The target was an EthD domain-containing protein from Botryosphaeriaceae.

Target sequence: MAITSTILYPNTPGKKFDLEYYLNTHMSLTEKVWGPLGLTSWRVVEFKAGADGGPPPYRLKTETVWESREKLDAAVANEQTSTIFGDVANFTDEAWIGMLGEEVGRSQKS

Starting nanobody, numbered sequentially along the chain: QVQLVESGGGLVQPGGSLRLSCVASGFSDSGIMYIIMGWFRQAPGKEREGLSRILNSRGGITSYSDSVKGRFTISRDNAKNTVYLQMNSLKPEDTAVYYCARIEIGFPGAGLYVYWGQGTQVTVSS

Here is the predicted structure of the unmutated complex.
Amino acid sequence: MAITSTILYPNTPGKKFDLEYYLNTHMSLTEKVWGPLGLTSWRVVEFKAGADGGPPPYRLKTETVWESREKLDAAVANEQTSTIFGDVANFTDEAWIGMLGEEVGRSQKS
Amino acid sequence: QVQLVESGGGLVQPGGSLRLSCVASGFSDSGIMYIIMGWFRQAPGKEREGLSRILNSRGGITSYSDSVKGRFTISRDNAKNTVYLQMNSLKPEDTAVYYCARIEIGFPGAGLYVYWGQGTQVTVSS
């Protein structure tokens, strides 16, 4: 059963997030370490507005898709994964929020 | 108040065995996605080295560094909040201070948090 992990980064006024570093360095590191361990895809979405047209409460989400829960758990336990988590300070000083889930629907398009 | 306390260190001859214990107290597991317990060591004049990890929340998945694989075994007793490191076939180069660590990856507002014990000395000498 494929597993989806979602990470949300907060959009606190006055706090910095280094998006260029995130995309070019952090996600490259993530792919290098987790790609062989069952990570099948990822995507990053930058939020531009909240539902009220004002600043969104989160600036960014990253979704990762995994072959299985077993592969994800093994990847988290892998010694090299500490390099991914240790890299977070290089693009943000704020805590992120994470969730695990399974896809339960999607549209069928050609 | 959270605390990690290592025990079981000491002096042992080459080829001998020791079993280290790490007792965790005061921690809450609520709201934490993954808890990883690990063993590390640091010899004088060297950088701290990761040895073994166990995923405490699901399945008991373990990993080992190449320097200890096959000689050291990590295990846990969740009823006692204790993680163990069984060290066999000890060599003089295993002489170091051994540290227990708890790595939390959780929700909400969570980042990565690492808690360290005070360490226990292991000396392997003929």

Every structure and binding outcome here was computed, and none came from an experiment.

The first trial made two changes to the nanobody, L55V in CDR2 and L112V in CDR3, and underperformed the starting design in silico. Leu55 had rested against the target's Asp73, and Leu112 against its Phe85. The variant could not be placed reliably, so lost reach was only a possible explanation. The starting design remained the parent.

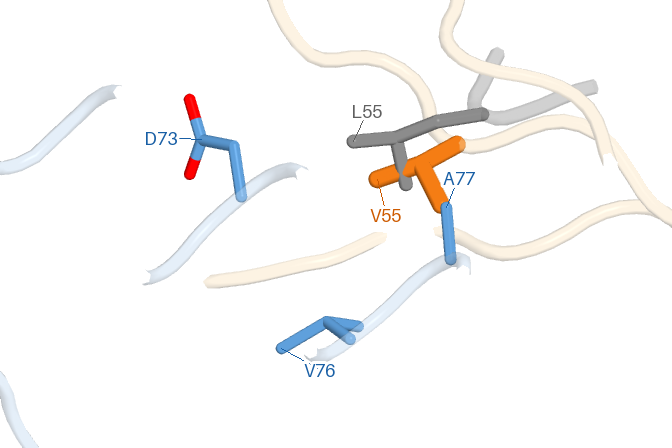
L55V beside target Asp73, Val76 and Ala77, with the old side chain gray, the new one orange and target residues blue. The close-ups each come from a single predicted structure, whose polar contacts are dashed; some don't hold up in repeat predictions, and the text doesn't count them.

With I61A in CDR2, predicted affinity was higher. Ile61 had lain across the target's helical residues Asp73, Ala74 and Ala77, whereas alanine met only Asp73. That aspartate also lost its packing with binder Tyr34 and its salt bridge with binder Arg58. These losses did not explain the gain, though a smaller side chain may have sat more comfortably against the helix. This variant became the parent.

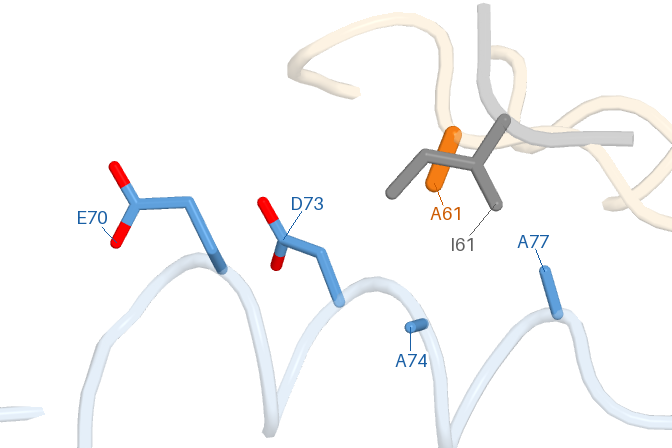
I61A with target Glu70, Asp73, Ala74 and Ala77.

Pairing M33L in CDR1 with R58D in CDR2 gave a design inferior by the score. Met33 had contacted target Ile7, Trp96 and Gly98, while leucine contacted Leu100 instead. Asp58 removed a positive charge from beside target Arg69 but found no lasting partner. Elsewhere, binder Arg53 lost a hydrogen bond to the backbone of target Glu79. The trial could not separate the effects of the two changes.

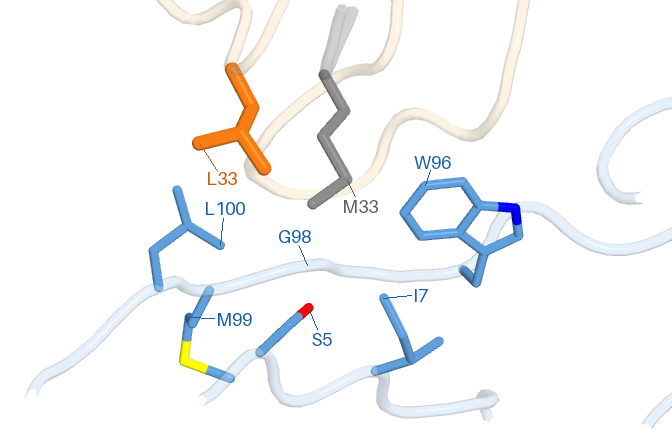
M33L among target Ile7, Trp96, Gly98 and Leu100.

A61Y lowered predicted affinity. Alanine had fitted against target Asp73, and the tyrosine variant had no dependable placement. An aromatic ring was plausibly too bulky so close to the helix.

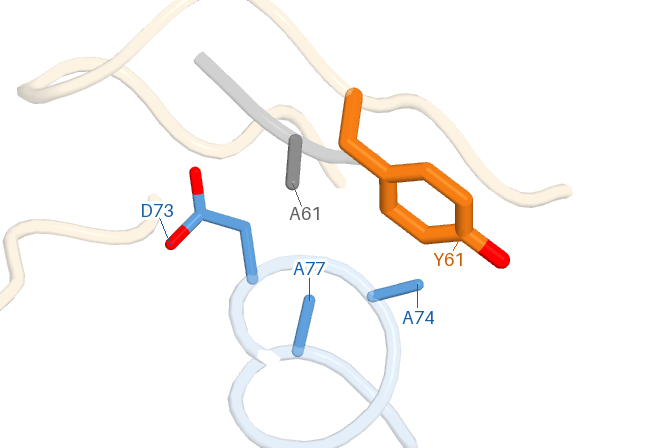
A61Y near target Asp73, Ala74 and Ala77.

F107P, in CDR3, outperformed the parent in silico and was carried forward. The parent's Phe107 had no consistent target contact, but proline settled against Trp96 in a target loop. Proline rings pack well on aromatic faces and restrict backbone motion, and either property may have helped. The gain came despite the loss of binder Arg53's hydrogen bond to the target's Glu79 backbone.

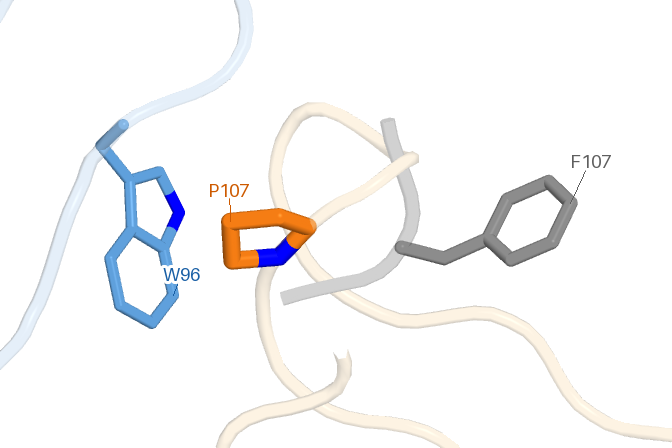
F107P beside target Trp96.

The CDR2 changes L55R and G59Q together made predicted affinity far lower. Leu55 had leaned on target Asp73, while Gly59 had no regular partner. Although arginine can pair with aspartate, no trustworthy complex emerged to show it. Crowding at 55 or the loss of glycine's backbone freedom could have been responsible.

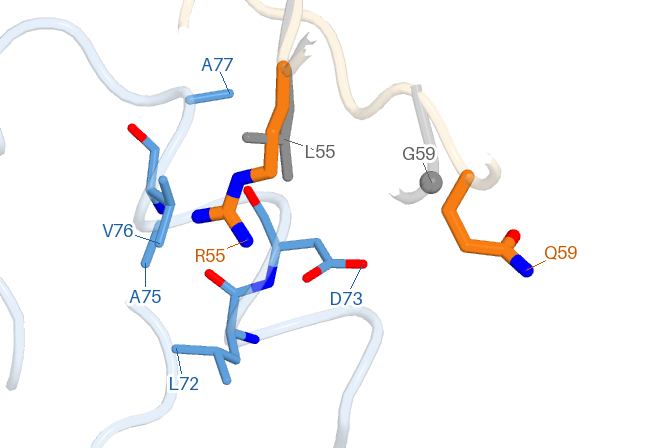
L55R and G59Q laid onto the parent's pose, near target Leu72, Asp73, Val76 and Ala77.

A61D was inferior by the score. Aspartate extended alanine's contact with target Asp73 to include Ala74, but brought its negative charge close to that of Asp73. Binder Tyr34 gained a hydrogen bond to Asp73, while binder Arg53 lost its bond to target Ser82. Repulsion and added bulk probably both counted against the change.

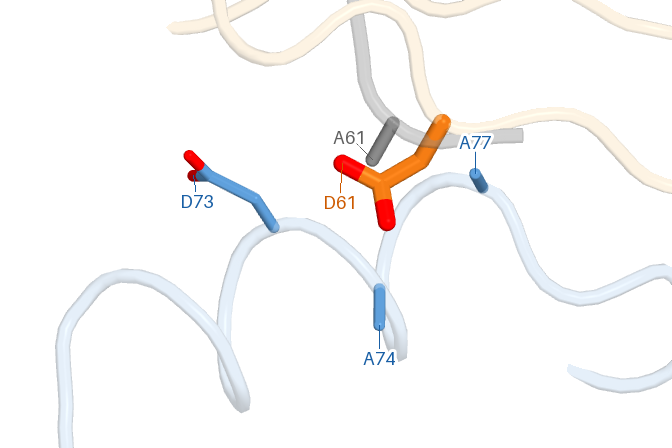
A61D facing target Asp73, Ala74 and Ala77.

Tried alone, R58D left predicted affinity essentially unchanged and was not kept. Arg58 had packed against target Arg69 despite their shared charge, and aspartate merely grazed target Asp73. Lost packing may have offset relief from repulsion. This suggested that M33L had caused the earlier pair's decline, although the parent had since changed.

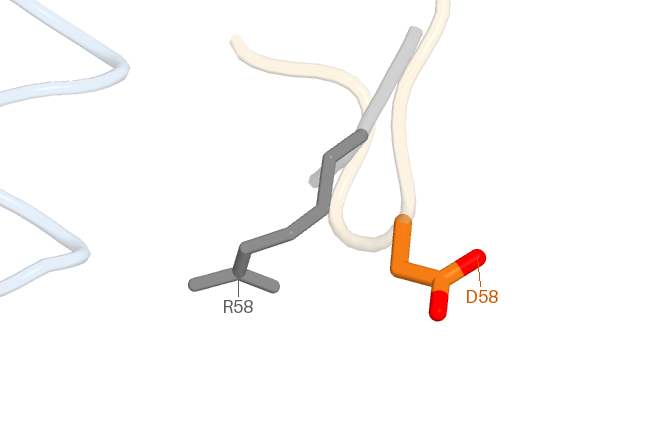
R58D, with the parent laid onto the new pose and no target residue near enough to draw.

A61V underperformed in silico. Valine retained alanine's contact with target Asp73 and added Ala74, so more contact was again no advantage. Isoleucine, tyrosine, aspartate and valine had now all fallen below alanine, implying room for little more than a methyl group.

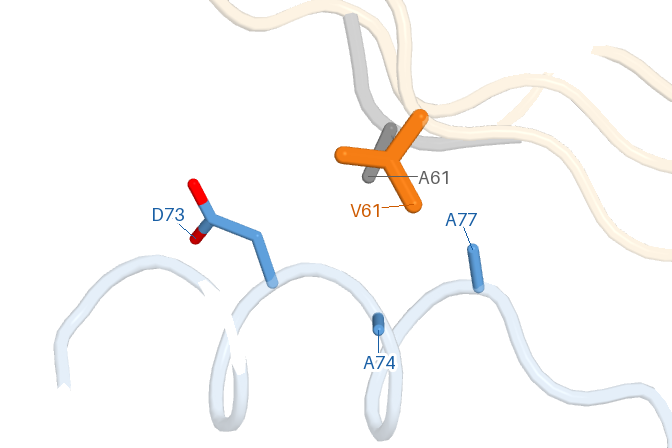
A61V alongside target Asp73, Ala74 and Ala77.

By the score, R58S was about level with the parent, which stayed in place. Serine gave up arginine's contact with target Arg69 without replacing it, and a backbone hydrogen bond appeared between binder Ala110 and target Trp96. With positive, negative and neutral residues faring alike, position 58 seemed to contribute little.

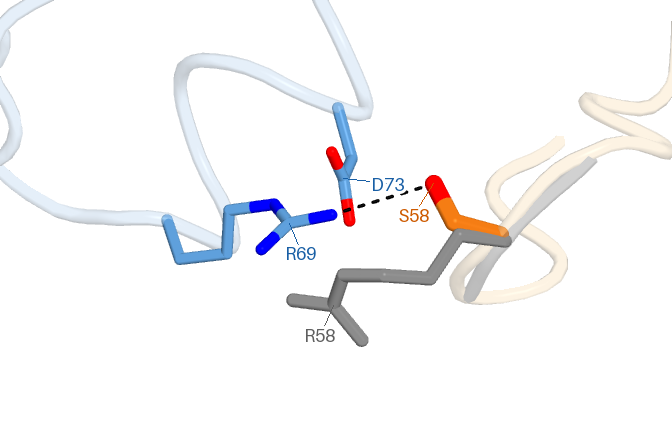
R58S with target Arg69 and Asp73.

Combining R53K in CDR2 with G106W in CDR3 produced a design far inferior by the score. Arg53 had lain against target Glu79 and hydrogen-bonded to Ser82, while Gly106 had only brushed target Trp96. The variant's position was too uncertain to read contacts from. Losing arginine's bond and forcing a large ring into the loop were both plausible costs.

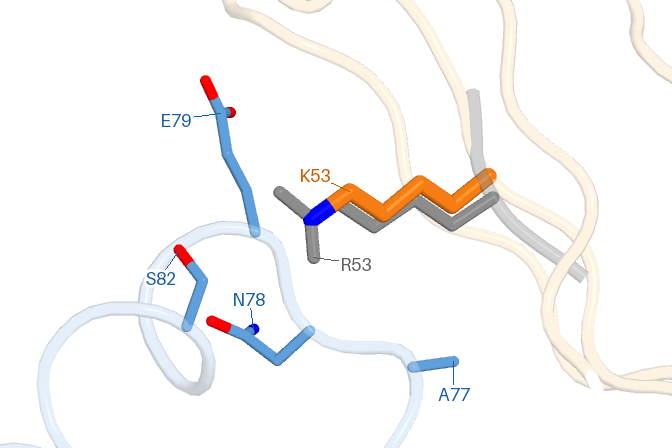
R53K near target Ala77, Asn78, Glu79 and Ser82.

When R53K was paired with A61S, predicted affinity was much lower than the parent's. Lysine formed a salt bridge with target Glu79 but lacked arginine's hydrogen bond to Ser82, and binder Leu112 also lost contact with that serine. Ser61 traded alanine's packing on target Asp73 for faint contacts along the helix. Suspicion fell on the recurring lysine, which keeps arginine's charge but lacks its flat, hydrogen-bonding guanidinium group, although R53K was never tested alone.

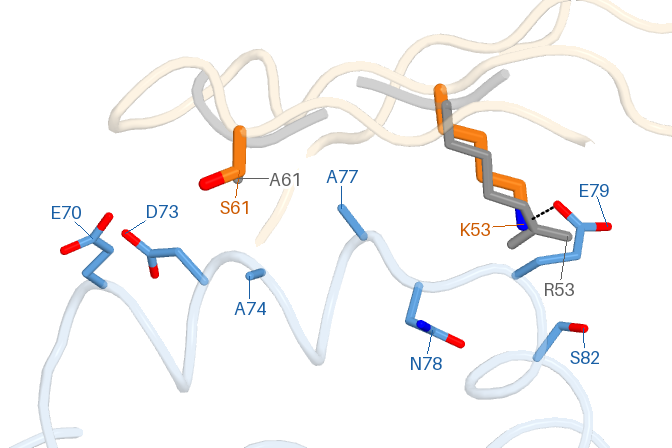
R53K and A61S with target Asp73, Ala74, Ala77, Glu79 and Ser82.

G111F in CDR3 proved inferior by the score. Glycine had only skimmed target Phe85, Val88 and Trp96, whereas phenylalanine spread over Val88 and the stretch from Thr92 to Trp96. Meanwhile, its binder neighbor Leu112 lost its hold on target Ser82 and Phe85. The ring apparently displaced packing worth more than it supplied.

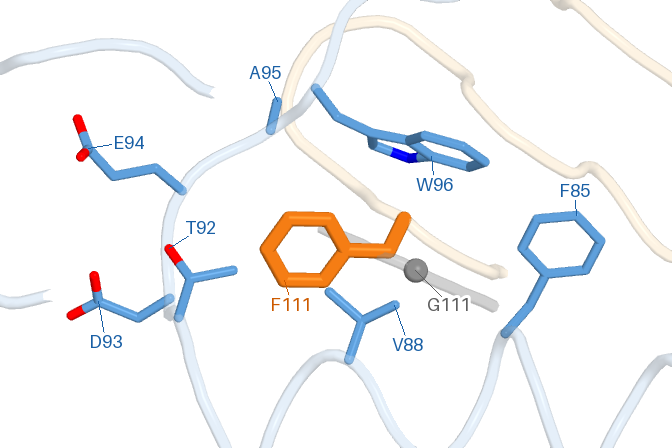
G111F among target Phe85, Val88 and Thr92 through Trp96.

A variant carrying Y34W in CDR1 and R53G underperformed by a wide margin in silico. Tryptophan kept tyrosine's contact with target Val76 and also reached Leu72 and Leu100. Glycine, however, surrendered arginine's contacts with target Glu79 and Ser82, and binder Leu112 again parted from Ser82. Removing arginine seemed the likelier cause, leaving tryptophan's own effect unresolved.

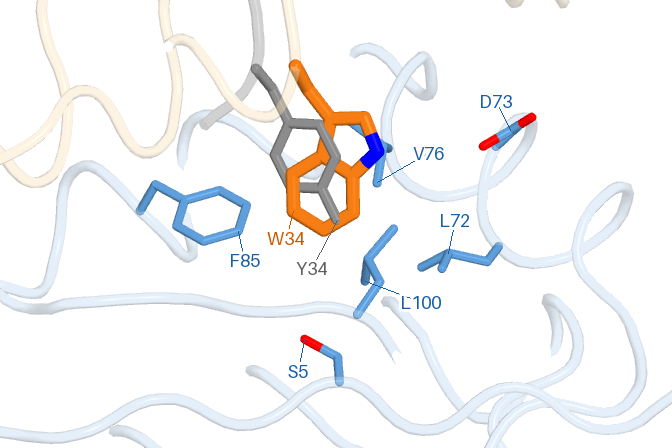
Y34W beside target Leu72, Asp73, Val76, Phe85 and Leu100.

I36R in CDR1, made together with G59D, lowered predicted affinity sharply. Ile36 had formed a hydrophobic contact with target Val76, and Gly59 had no stable contact. No reliable arrangement was found for the variant. Burying a charge against valine may have been costly, but so may replacing the loop glycine.

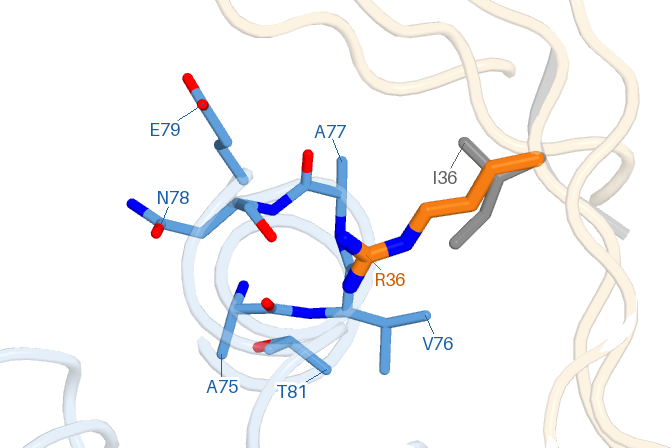
I36R laid onto the parent's pose, near target Val76, Ala77 and Glu79.

The combination of R53Y and the CDR3 change P108L was greatly inferior by the score. It removed both the arginine that engaged target Glu79 and Ser82 and a proline lightly touching target Ala95. Without a credible placement the new contacts were unknown, but the result fitted a need for arginine at 53.

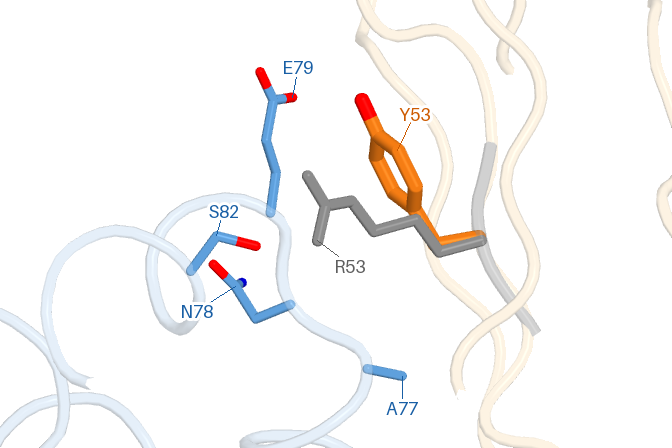
R53Y laid onto the parent's pose, with target Ala77, Asn78, Glu79 and Ser82.

L55W alone gave far lower predicted affinity. Leucine had sat against target Asp73, and the tryptophan variant could not be positioned with confidence. Valine and arginine here had also accompanied declines, though alongside other changes. The site therefore appeared to suit leucine's particular size and shape.

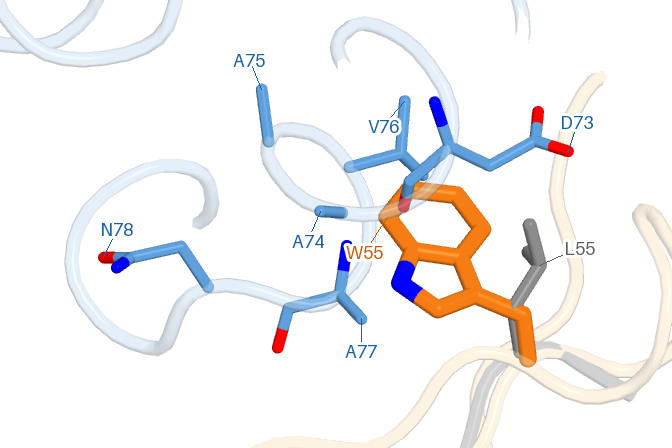
L55W laid onto the parent's pose, along target Asp73 through Asn78.

M33Q and I36L, both in CDR1, yielded a design superior by the score, and both were retained. Methionine's packing on target Trp96, Gly98 and Leu100 gave way to a hydrogen bond from glutamine to Trp96. Leu36 preserved isoleucine's contact with target Val76 and added Ala77, while binder Ile105 lost contact with Trp96. The polar bond, a better fit to the helix, or both may have produced the gain.

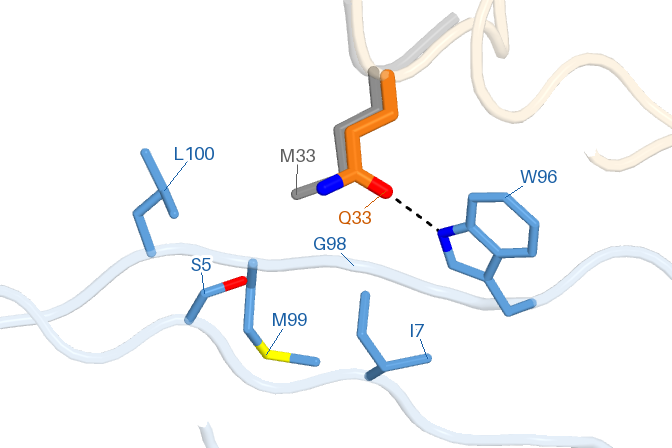
M33Q among target Ile7, Trp96, Gly98 and Leu100.

R53L underperformed this new parent heavily in silico. Leucine scarcely reached target Ala77 and Glu79, and its nonpolar side chain could not replace arginine's hydrogen bond to Ser82. Added packing between binder Gln33 and target Gly98 did not compensate. This trial isolated position 53, supporting the inference that losing arginine had hurt the earlier pairs.

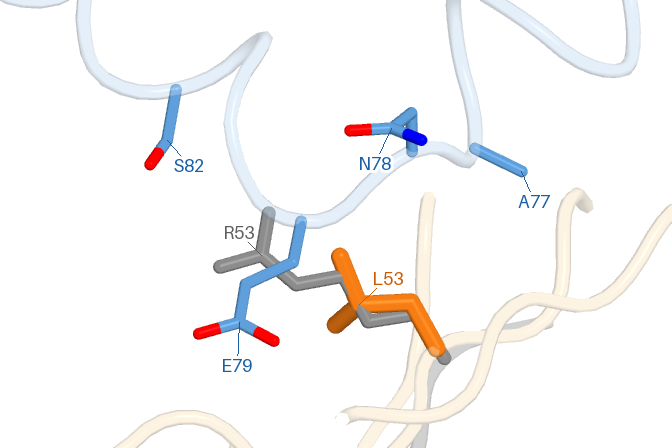
R53L facing target Ala77, Asn78, Glu79 and Ser82.

The best design overall carried M33Q, I36L, A61 in place of isoleucine (I61A), and F107P. Its predicted affinity was far higher than that of the starting nanobody, and its interface was modelled with moderate confidence.

Final sequence: QVQLVESGGGLVQPGGSLRLSCVASGFSDSGIQYILMGWFRQAPGKEREGLSRILNSRGGATSYSDSVKGRFTISRDNAKNTVYLQMNSLKPEDTAVYYCARIEIGPPGAGLYVYWGQGTQVTVSS

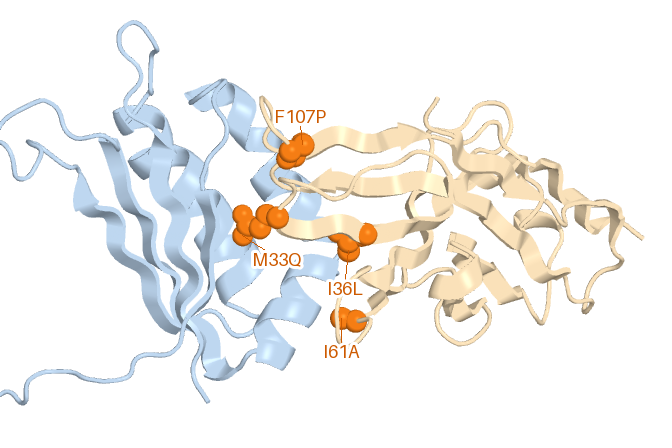
The final complex, with the target pale blue, the binder pale orange and side chains differing from the start as orange spheres.

The predictions favored a binder that fitted closely along the target's largely helical surface from Asp73 to Phe85. The clearest preference was for arginine at binder position 53, lying against target Glu79 and hydrogen-bonding to Ser82. Nearby, they favored leucine at 55 and a small alanine at 61 against target Asp73. Binder Tyr34 and Leu36 covered target Val76, framework Ser63 bonded to the backbone of target Ala77, and the binder's aliphatic Ile105 and Leu112 met target Phe85. At target Trp96, they favored proline at binder position 107 and glutamine at 33, the latter assessed only together with Leu36.

Binder position 58 tolerated varied chemistry. The changes to avoid, by these predictions, were replacing Arg53, adding bulk or negative charge at 61, and placing large aromatic rings at 55 or 111. Extra contacts were a poor guide to predicted affinity when they came at the expense of the existing fit.